# Design review: a minibinder against an Xre/MbcA/ParS-like antitoxin domain

The target is the antitoxin Xre/MbcA/ParS-like toxin-binding domain-containing protein from Phyllobacteriaceae.

Target sequence: MTVRAETAVINSLKSSGFTLPEITRLVVSKRSLERRQQNREPLSATESDRALRLSRIHDHAVRVFGSAEKANRWLRKPSRALDGVVPLDLLASETGAHIVDSELHAIDHGMFA

Starting minibinder, the first reference: EKLSPEELFKKKIKILRKQLKRASYKEREEALKIAKEENPEMAEVLEIIIEKLNENDEDYEDEQ

In silico complex, binder last:
């Protein structure tokens, strides 16, 4: 299903704790976002998938850690289980997001801390 | 902090190797499917890794 999200979804991501620089790195370029907002255009299908992916990972992390504060901290600190990579830096690709999601699953089930 | 694309690729492979070692056959197939759709170079490396992991699991099952 190809869904094109409205640019207002960016406000939802900000409410979850993502900064505009993080969003423009992970979801939609600053220039494209500004143009879409000026022209009242929705995000592209690819940009929408990226936004939804970021939202799903954040929701998963909140469930695992019990609060948005803890989830947001974990996403932005180097992780030993991820070979020192900051989890947020993996979210720019589907493979990287799969890595992060798999680690969250492992933490939830007590396999890795 | 910004890793080069090459450094990040190597990190992803190292992480996936560890995750896939504990994964089921089905989970290994899903990871490979994702890689094939987005990063064929990574998929080629993962296919080799998964083949080795599957062989090790089969050998272990025959030890009775």
């Amino acid at each position: 299903m190809t869904v094109r999200a409205e640019t207002a979804v960016i406000n939802s991501l900000k409410s979850s704790g993502f900064t505009l620089p993080e969003i423009t790195r992970l979801v939609v370029s600053k220039r494209s976002l500004e143009r879409r907002q000026q022209n009242r255009e929705p995000l592209s299908a690819t940009e929408s998938d990226r936004a939804l992916r970021l939202s799903r990972i954040h929701d998963h992390a909140v469930r695992v850690f019990g609060s948005a504060e803890k989830a947001n901290r974990w996403l932005r600190k180097p992780s030993r289980a991820l070979d020192g990579v900051v989890p947020l830096d993996l979210l720019a690709s589907e493979t990287g997001a799969h890595i992060v999601d798999s680690e969250l699953h492992a933490i939830d089930h007590g396999m890795f801390a | 902090e910004k890793l080069s694309p090459e450094e990040l690729f190597k990190k992803k492979i190292k992480i996936l190797r560890k995750q896939l070692k504990r994964a089921s056959y089905k989970e290994r197939e899903e990871a490979l499917k994702i890689a094939k759709e987005e990063n064929p170079e990574m998929a080629e490396v993962l296919e080799i890794i998964i083949e080795k992991l599957n062989e090790n699991d089969e050998d272990y099952e025959d030890e009775q």

Every structure and outcome below is a prediction model's view of the interface, computed and not measured in a lab.

## 1. p.Met42Trp

If p.Met42Trp is engineered into this binder, the target is predicted to find it a much looser partner. Met42 sits in the binder's third helix, where its side chain rests against the target's Thr95. With Trp42 the model no longer settles on a reliable placement, so no new contacts can be read. Tryptophan is far bulkier than methionine, and one plausible reason is that this spot has no room for it. The reference stays as the starting design.

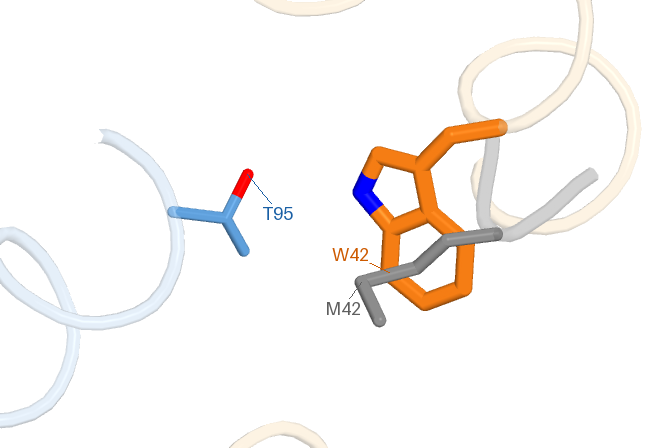
p.Met42Trp laid onto the reference's pose, with the old Met42 in gray, the new Trp42 in orange and the target's Thr95 in blue. These views use one predicted model apiece and draw its polar contacts as dashes; the text counts only contacts that most of the models share.

## 2. p.Gln19Phe

Swapped into the reference, the p.Gln19Phe change is predicted to impair binding to the target severely. Gln19 lies in the binder's first helix. Its side chain hydrogen-bonds to the backbone of the target's Ile99 and also lies against that residue. The mutant has no dependable predicted pose to compare. Phenylalanine keeps some bulk but cannot make a side-chain hydrogen bond, which probably matters here. Gln19 is retained.

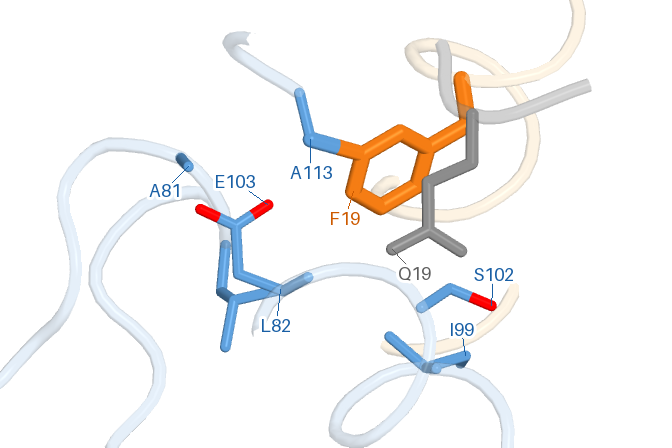
p.Gln19Phe, shown with the target's Ala81, Leu82, Ile99, Ser102, Glu103 and Ala113.

## 3. p.Lys14Arg with p.Ile34Phe

For the mutant carrying p.Lys14Arg and p.Ile34Phe, predicted affinity for the target falls relative to the reference, a plain loss but not a collapse. Lys14, in the first helix, forms a salt bridge with the target's Asp83 and lies against it; Arg14 does the same. Ile34, in the second helix, touches the target's Glu94 and His98, while Phe34 keeps only His98. The missing Glu94 contact may contribute, but the two replacements are made together, so the loss cannot be assigned to either. Neither is carried forward.

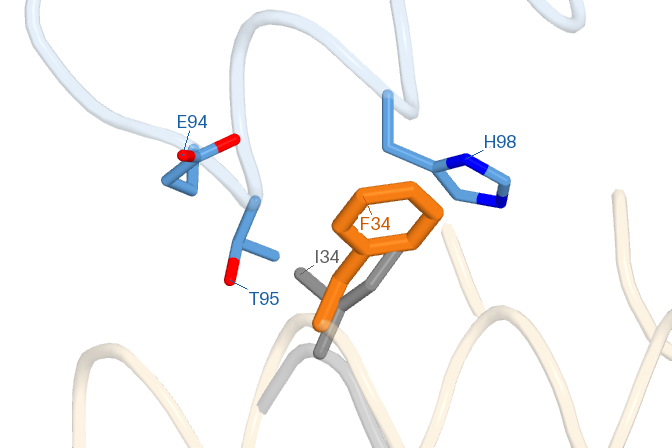
p.Ile34Phe, shown with the target's Glu94, Thr95 and His98.

## 4. p.Ala31Phe

With p.Ala31Phe, the binder likely ranks far above the reference as a binder. Ala31 is in the second helix, and its small side chain makes only marginal contact with the target's His98. Phe31 sits firmly against both His98 and Thr95. Elsewhere, the binder's Lys12 gains a hydrogen bond to Thr95, and Glu38 now touches Thr95 as well. The likely reason is size: a large aromatic ring covers target surface that alanine leaves mostly bare. This mutant becomes the new reference.

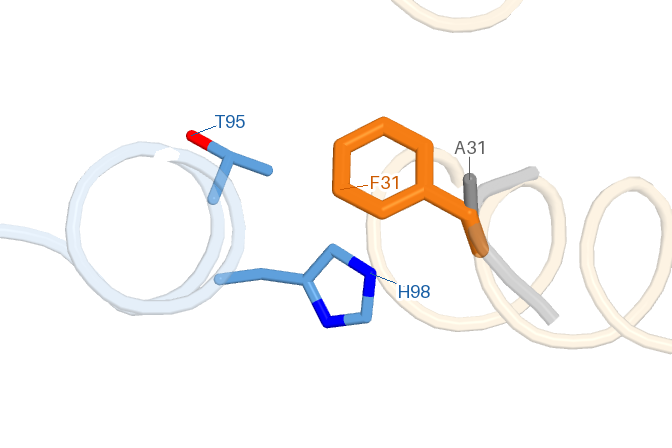
p.Ala31Phe, shown with the target's Thr95 and His98.

## 5. p.Ile15Arg

The p.Ile15Arg mutant's predicted binding to the target falls far short of the reference. Ile15, in the first helix, nestles against the target's Leu82, Asp83 and Ile99. Once arginine replaces it, the model gives no trustworthy placement. Two of those three target residues are hydrophobic, so a charged side chain is probably a poor substitute for isoleucine, even with Asp83 close by. The reference keeps Ile15, along with Phe31.

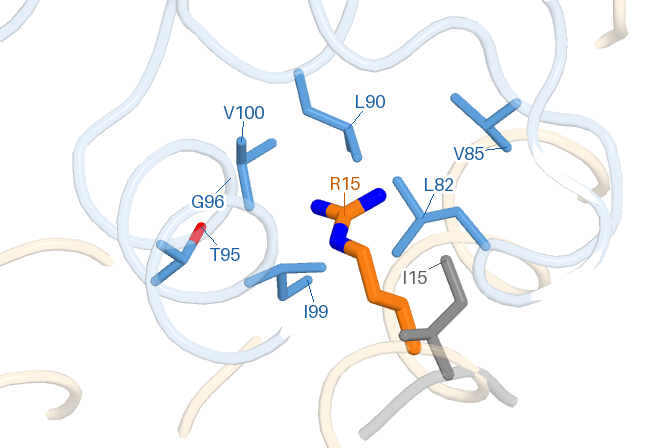
p.Ile15Arg laid onto the reference's pose, shown with the target's Leu82, Val85, Leu90, Thr95, Gly96, Ile99 and Val100.

## 6. p.Ile34Asn

Here's what p.Ile34Asn is predicted to do to this binder: it lowers affinity by a wide margin. In the current reference, Ile34 of the second helix lies against the target's Glu94. The asparagine mutant yields no pose firm enough to show what replaces that contact. Asparagine is polar and lacks isoleucine's hydrophobic bulk, which likely makes it a weak filler here. Ile34 stays.

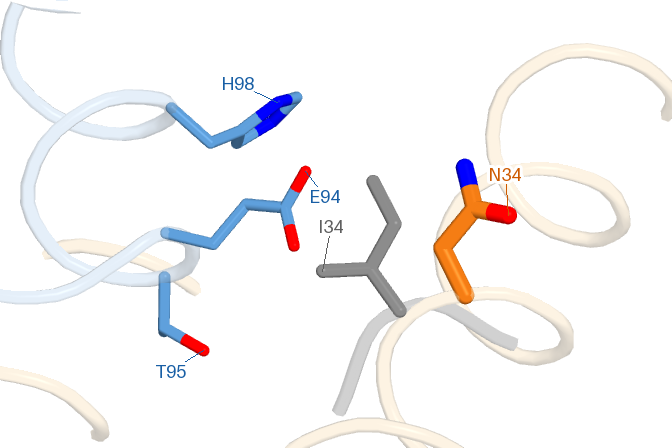
p.Ile34Asn, shown with the target's Glu94, Thr95 and His98.

## 7. p.Lys11His

If p.Lys11His is engineered into this binder, the target is expected to find it a much looser partner. Lys11, in the first helix, does several jobs at once: its side chain forms a salt bridge with the target's Asp83, hydrogen-bonds to that residue's backbone, and lies against Val85. The histidine mutant leaves the model without a convincing pose. Histidine is mostly uncharged near neutral pH, so a weakened attraction to Asp83 is the likeliest explanation. The reference is unchanged.

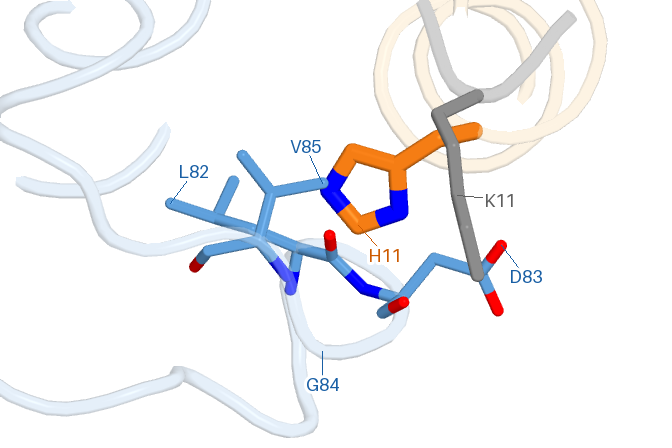
p.Lys11His laid onto the reference's pose, shown with the target's Leu82, Asp83, Gly84 and Val85.

## 8. p.Lys12Phe with p.Glu38His

Swapped into the reference together, p.Lys12Phe and p.Glu38His are predicted to impair binding to the target severely. Lys12, in the first helix, touches the target's Leu90 and Ile99 and hydrogen-bonds to Ser93 and Thr95. Phe12 gives up those hydrogen bonds but lies against Leu90, Thr95, Gly96 and Ile99.

Glu38, in the second helix, has side-chain hydrogen bonds to the backbones of Glu94 and Thr95 and another hydrogen bond to Thr95. His38 keeps only contact with Glu94. The binder's Phe31 also trades Thr95 for Ser102. The lost hydrogen bonds at position 38 may weigh heavily, but this pair cannot show which replacement does the harm. Both are dropped.

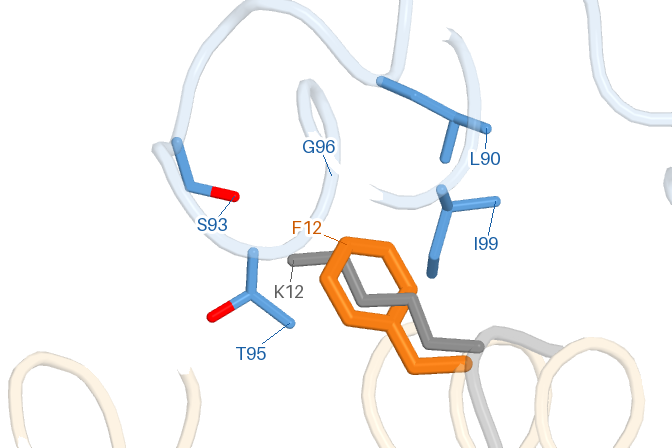
p.Lys12Phe, shown with the target's Leu90, Ser93, Thr95, Gly96 and Ile99.

## 9. p.Lys12Met

For the p.Lys12Met mutant, predicted affinity for the target rises relative to the reference, a clear gain though not a dramatic one. Lys12 contacts Leu90 and Ile99 and hydrogen-bonds to Ser93 and Thr95. Met12 loses both hydrogen bonds, keeps Leu90 and Ile99, and adds contact with Thr95. Around it, the binder's Phe31 exchanges Thr95 for Ile99, Ile34 picks up Thr95, and Glu38 no longer crowds the like-charged Glu94. An uncharged, hydrophobic side chain probably suits the target's Leu90 and Ile99 better than lysine does. Met12 joins Phe31 in the new reference.

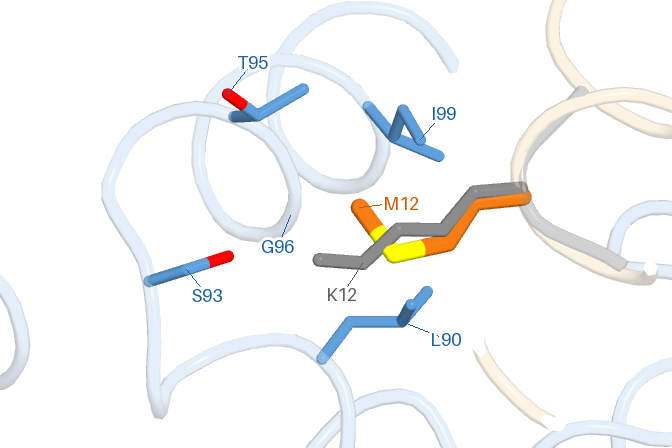
p.Lys12Met, shown with the target's Leu90, Ser93, Thr95, Gly96 and Ile99.

## 10. p.Glu38Arg

With p.Glu38Arg, the binder likely ranks far below the reference as a binder. Glu38 touches the target's Ser93 and Glu94, and its side chain hydrogen-bonds to the backbones of Glu94 and Thr95, with a further hydrogen bond to Thr95. Arg38 retains only the contact with Glu94. Several neighbors shift too: Phe31 loses Ile99, Ile34 loses Glu94 and Lys18 loses Ala113, while Ile15 gains Ile99. Arginine's charge is opposite to that of Glu94, yet this apparently does not make up for the missing hydrogen bonds. Glu38 remains in the reference.

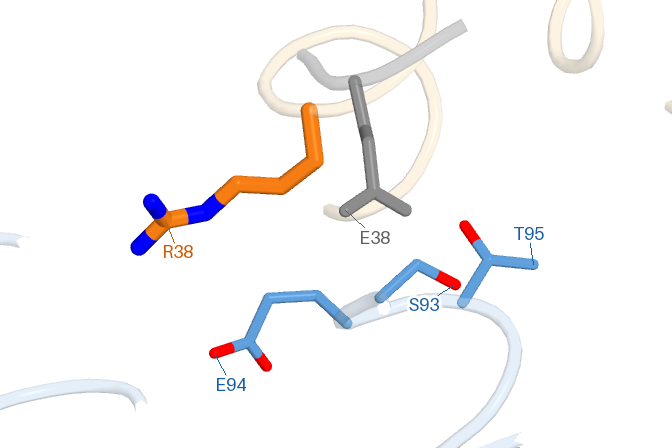
p.Glu38Arg, shown with the target's Ser93, Glu94 and Thr95.

## 11. p.Phe31Trp with p.Met42Leu

The predicted binding of the mutant with p.Phe31Trp and p.Met42Leu underperforms the reference by a plain margin. Trp31 lies against the target's His98 and Ile99, exactly as Phe31 does. In the third helix, Leu42 makes firmer contact with Thr95 than Met42, which only grazes it in this reference. The one listed loss is Lys18's contact with Ala113. These contacts do not explain the drop, and the pair leaves open which replacement is responsible. Phe31 and Met42 are kept.

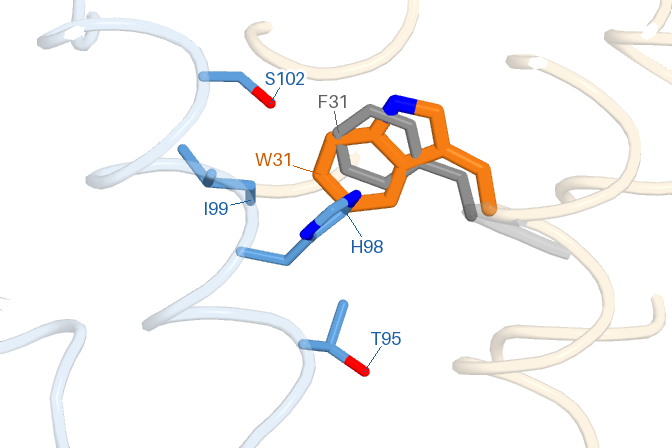
p.Phe31Trp, shown with the target's Thr95, His98, Ile99 and Ser102.

## 12. p.Ile15Arg, in the newer reference

Here's what p.Ile15Arg is predicted to do to this binder, now that it carries Met12 as well as Phe31: it lowers affinity by a wide margin. Ile15 lies against the target's Leu82 and Asp83 in this reference. As in the earlier background, the arginine mutant has no pose clear enough to read. The same inference holds: a charged side chain is a poor replacement for a hydrophobic one beside Leu82. The reference does not move.

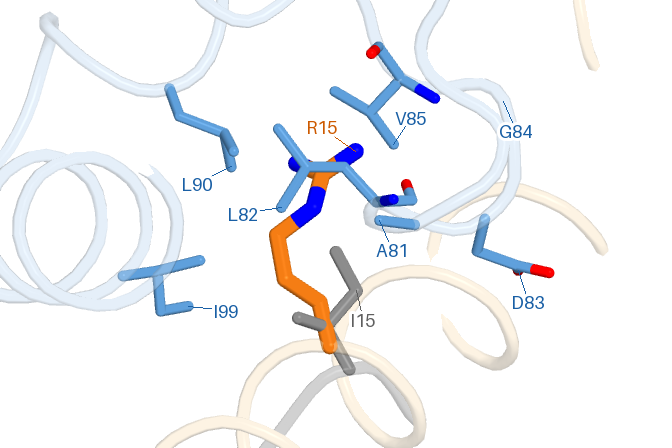
p.Ile15Arg laid onto the newer reference's pose, shown with the target's Ala81, Leu82, Asp83, Gly84, Val85, Leu90 and Ile99.

## 13. p.Lys18His

If p.Lys18His is engineered into this binder, the target is predicted to find it a looser partner, by a plain margin. Lys18, in the first helix, lies against the target's Ala113. His18 has no lasting contact with the target, and the binder's Phe31 swaps Ile99 for Thr95. Histidine's shorter reach may cost the Ala113 contact, but whether that alone accounts for the drop is unclear. Lys18 stays in the reference.

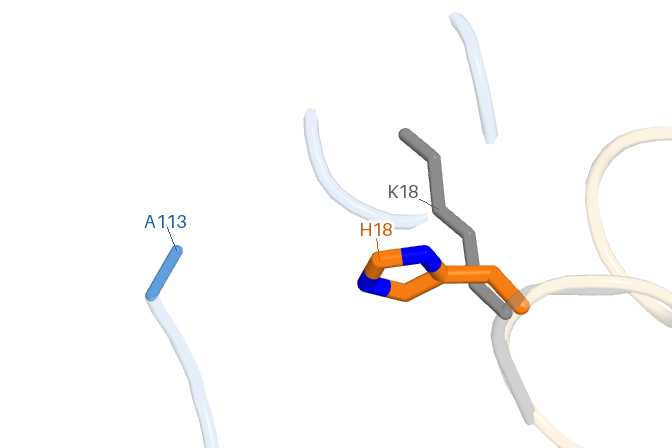
p.Lys18His, shown with the target's Ala113.

## 14. p.Gln19Tyr with p.Glu38Ser

Swapped into the reference together, p.Gln19Tyr and p.Glu38Ser are predicted to impair binding to the target severely. Tyr19 abandons Ile99, including the hydrogen bond to its backbone, and instead lies against Ser102 and Glu103, with a hydrogen bond to Glu103. Ser38 keeps a hydrogen bond to Thr95 but loses the ones to the backbones of Glu94 and Thr95.

The binder's Arg22 also loses its salt bridge with Glu103, and Lys18 loses Ala113, while Glu30 gains His98. Fewer hydrogen bonds to the target's backbone is a reasonable suspicion, with the blame undivided between the two positions. Neither replacement is kept.

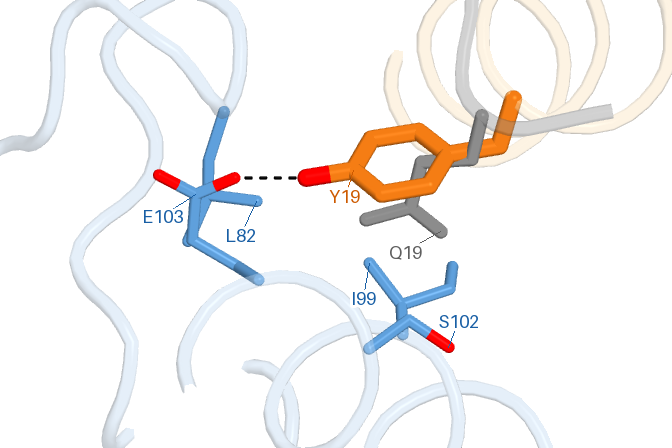
p.Gln19Tyr from this pair, shown with the target's Leu82, Ile99, Ser102 and Glu103.

## 15. p.Gln19Tyr with p.Phe31Ser

For the mutant with p.Gln19Tyr and p.Phe31Ser, predicted affinity for the target falls far below the reference. Tyr19 again leaves Ile99, this time touching only Ser102. Ser31 forms a hydrogen bond to His98 but no longer covers His98 and Ile99 as Phe31 does. Arg22's salt bridge with Glu103, Ile34's contact with Thr95 and Lys18's contact with Ala113 all disappear. Serine is small and polar, so lost aromatic surface may add to the damage, but the pair does not separate the two effects. The reference carries on intact.

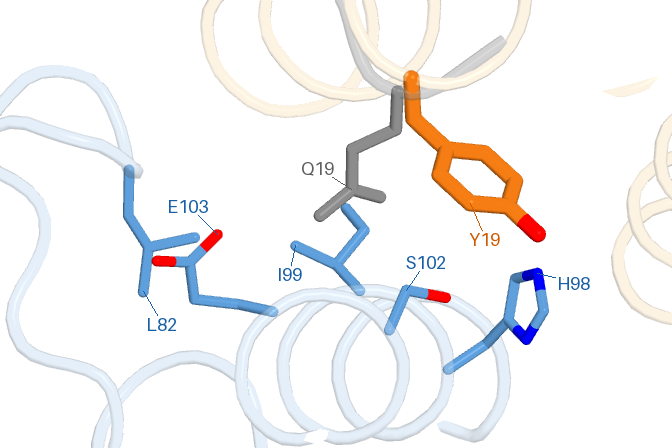
p.Gln19Tyr from this pair, shown with the target's Leu82, His98, Ile99, Ser102 and Glu103.

## 16. p.Glu30Leu

With p.Glu30Leu, the binder likely ranks alongside the reference as a binder. Glu30, in the second helix, only grazes the target's His98, while Leu30 rests squarely against it. At the same time, Lys18 loses its contact with Ala113. The extra hydrophobic contact appears to bring no net benefit, and the contacts do not say why. With no predicted gain, Glu30 is retained.

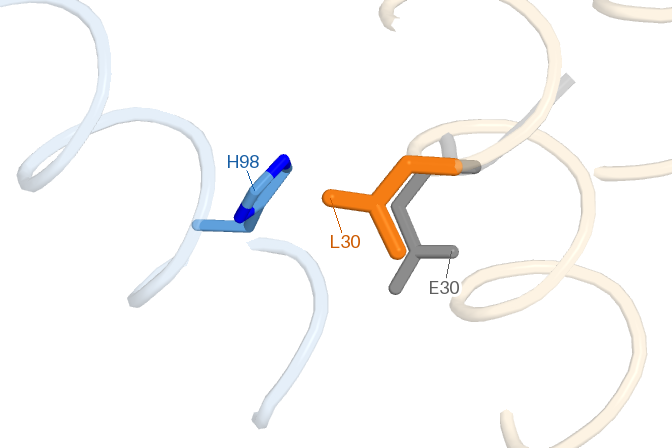
p.Glu30Leu, shown with the target's His98.

## 17. p.Glu1Ser with p.Leu16Ala

The predicted binding of the mutant with p.Glu1Ser and p.Leu16Ala outperforms the reference by a clear margin. Residue 1, in the loop at the start of the chain, has no lasting contact with the target before or after. Leu16, in the first helix, lies against Ile99; Ala16 does not reach the target, but the binder's Ile15 gains contact with Ile99. The smaller alanine may let Ile15 take over there. The replacements are not tested apart, so the gain belongs to the pair. Both enter the reference.

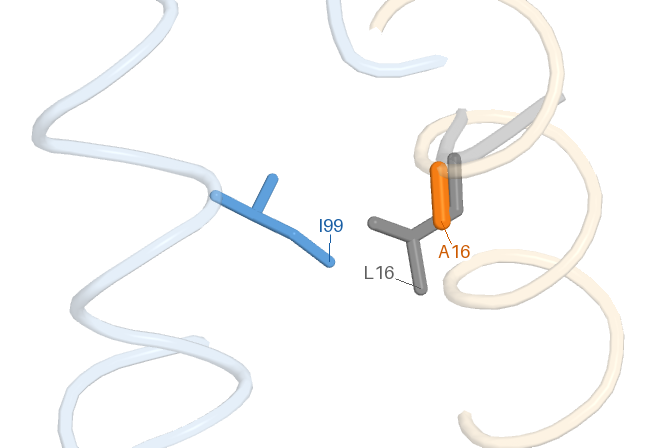
p.Leu16Ala, shown with the target's Ile99.

## The resulting design

This last mutant is the best of the series, predicted to bind far better than the starting design. It carries p.Glu1Ser, p.Lys12Met, p.Leu16Ala and p.Ala31Phe.

Final binder sequence: SKLSPEELFKKMIKIARKQLKRASYKEREEFLKIAKEENPEMAEVLEIIIEKLNENDEDYEDEQ

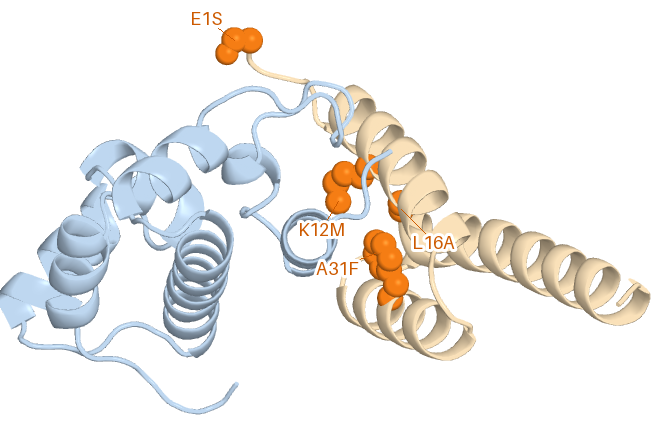
The whole final complex, with the target in pale blue, the binder in pale orange and the side chains that differ from the start as orange spheres.

## What this target wants from a binder

The predictions favor a first helix that combines positive charge, hydrophobic contact and one well-placed polar side chain. Position 11 wants lysine, to pair with the target's Asp83. Lys14 also pairs with Asp83, and arginine preserves that contact, though it is tried only alongside another replacement. Position 12 favors methionine against Leu90, Thr95 and Ile99. Position 15 wants a hydrophobic side chain such as isoleucine; arginine is predicted to fail there in two backgrounds. Position 19 favors glutamine, which hydrogen-bonds to the backbone of Ile99. Phenylalanine does badly there on its own, and tyrosine appears only in pairs that do badly.

In the second helix, position 31 favors phenylalanine against His98 and Ile99. Position 34 favors isoleucine over asparagine, and probably over phenylalanine, though that comparison is clouded by a second change. Position 38 wants glutamate for its hydrogen bonds around Glu94 and Thr95; arginine is predicted to be much worse, and histidine and serine occur only in losing pairs. In the third helix, methionine at position 42 is a safer choice than tryptophan, while leucine remains unresolved.

Some evidence is weaker. Lys18 is favored over histidine, but its contact with Ala113 also vanishes in the p.Glu30Leu mutant, where predicted binding holds level, so that contact alone is not decisive. Alanine at position 16 is accepted together with serine at position 1, with no way to divide the credit.

The main things to avoid are charge at position 15, loss of the hydrogen-bonding side chains at 19 and 38, and the assumption that more contact always helps. Leu30 gains a contact without a predicted benefit, while Met12 gives up two hydrogen bonds and is still predicted to bind better.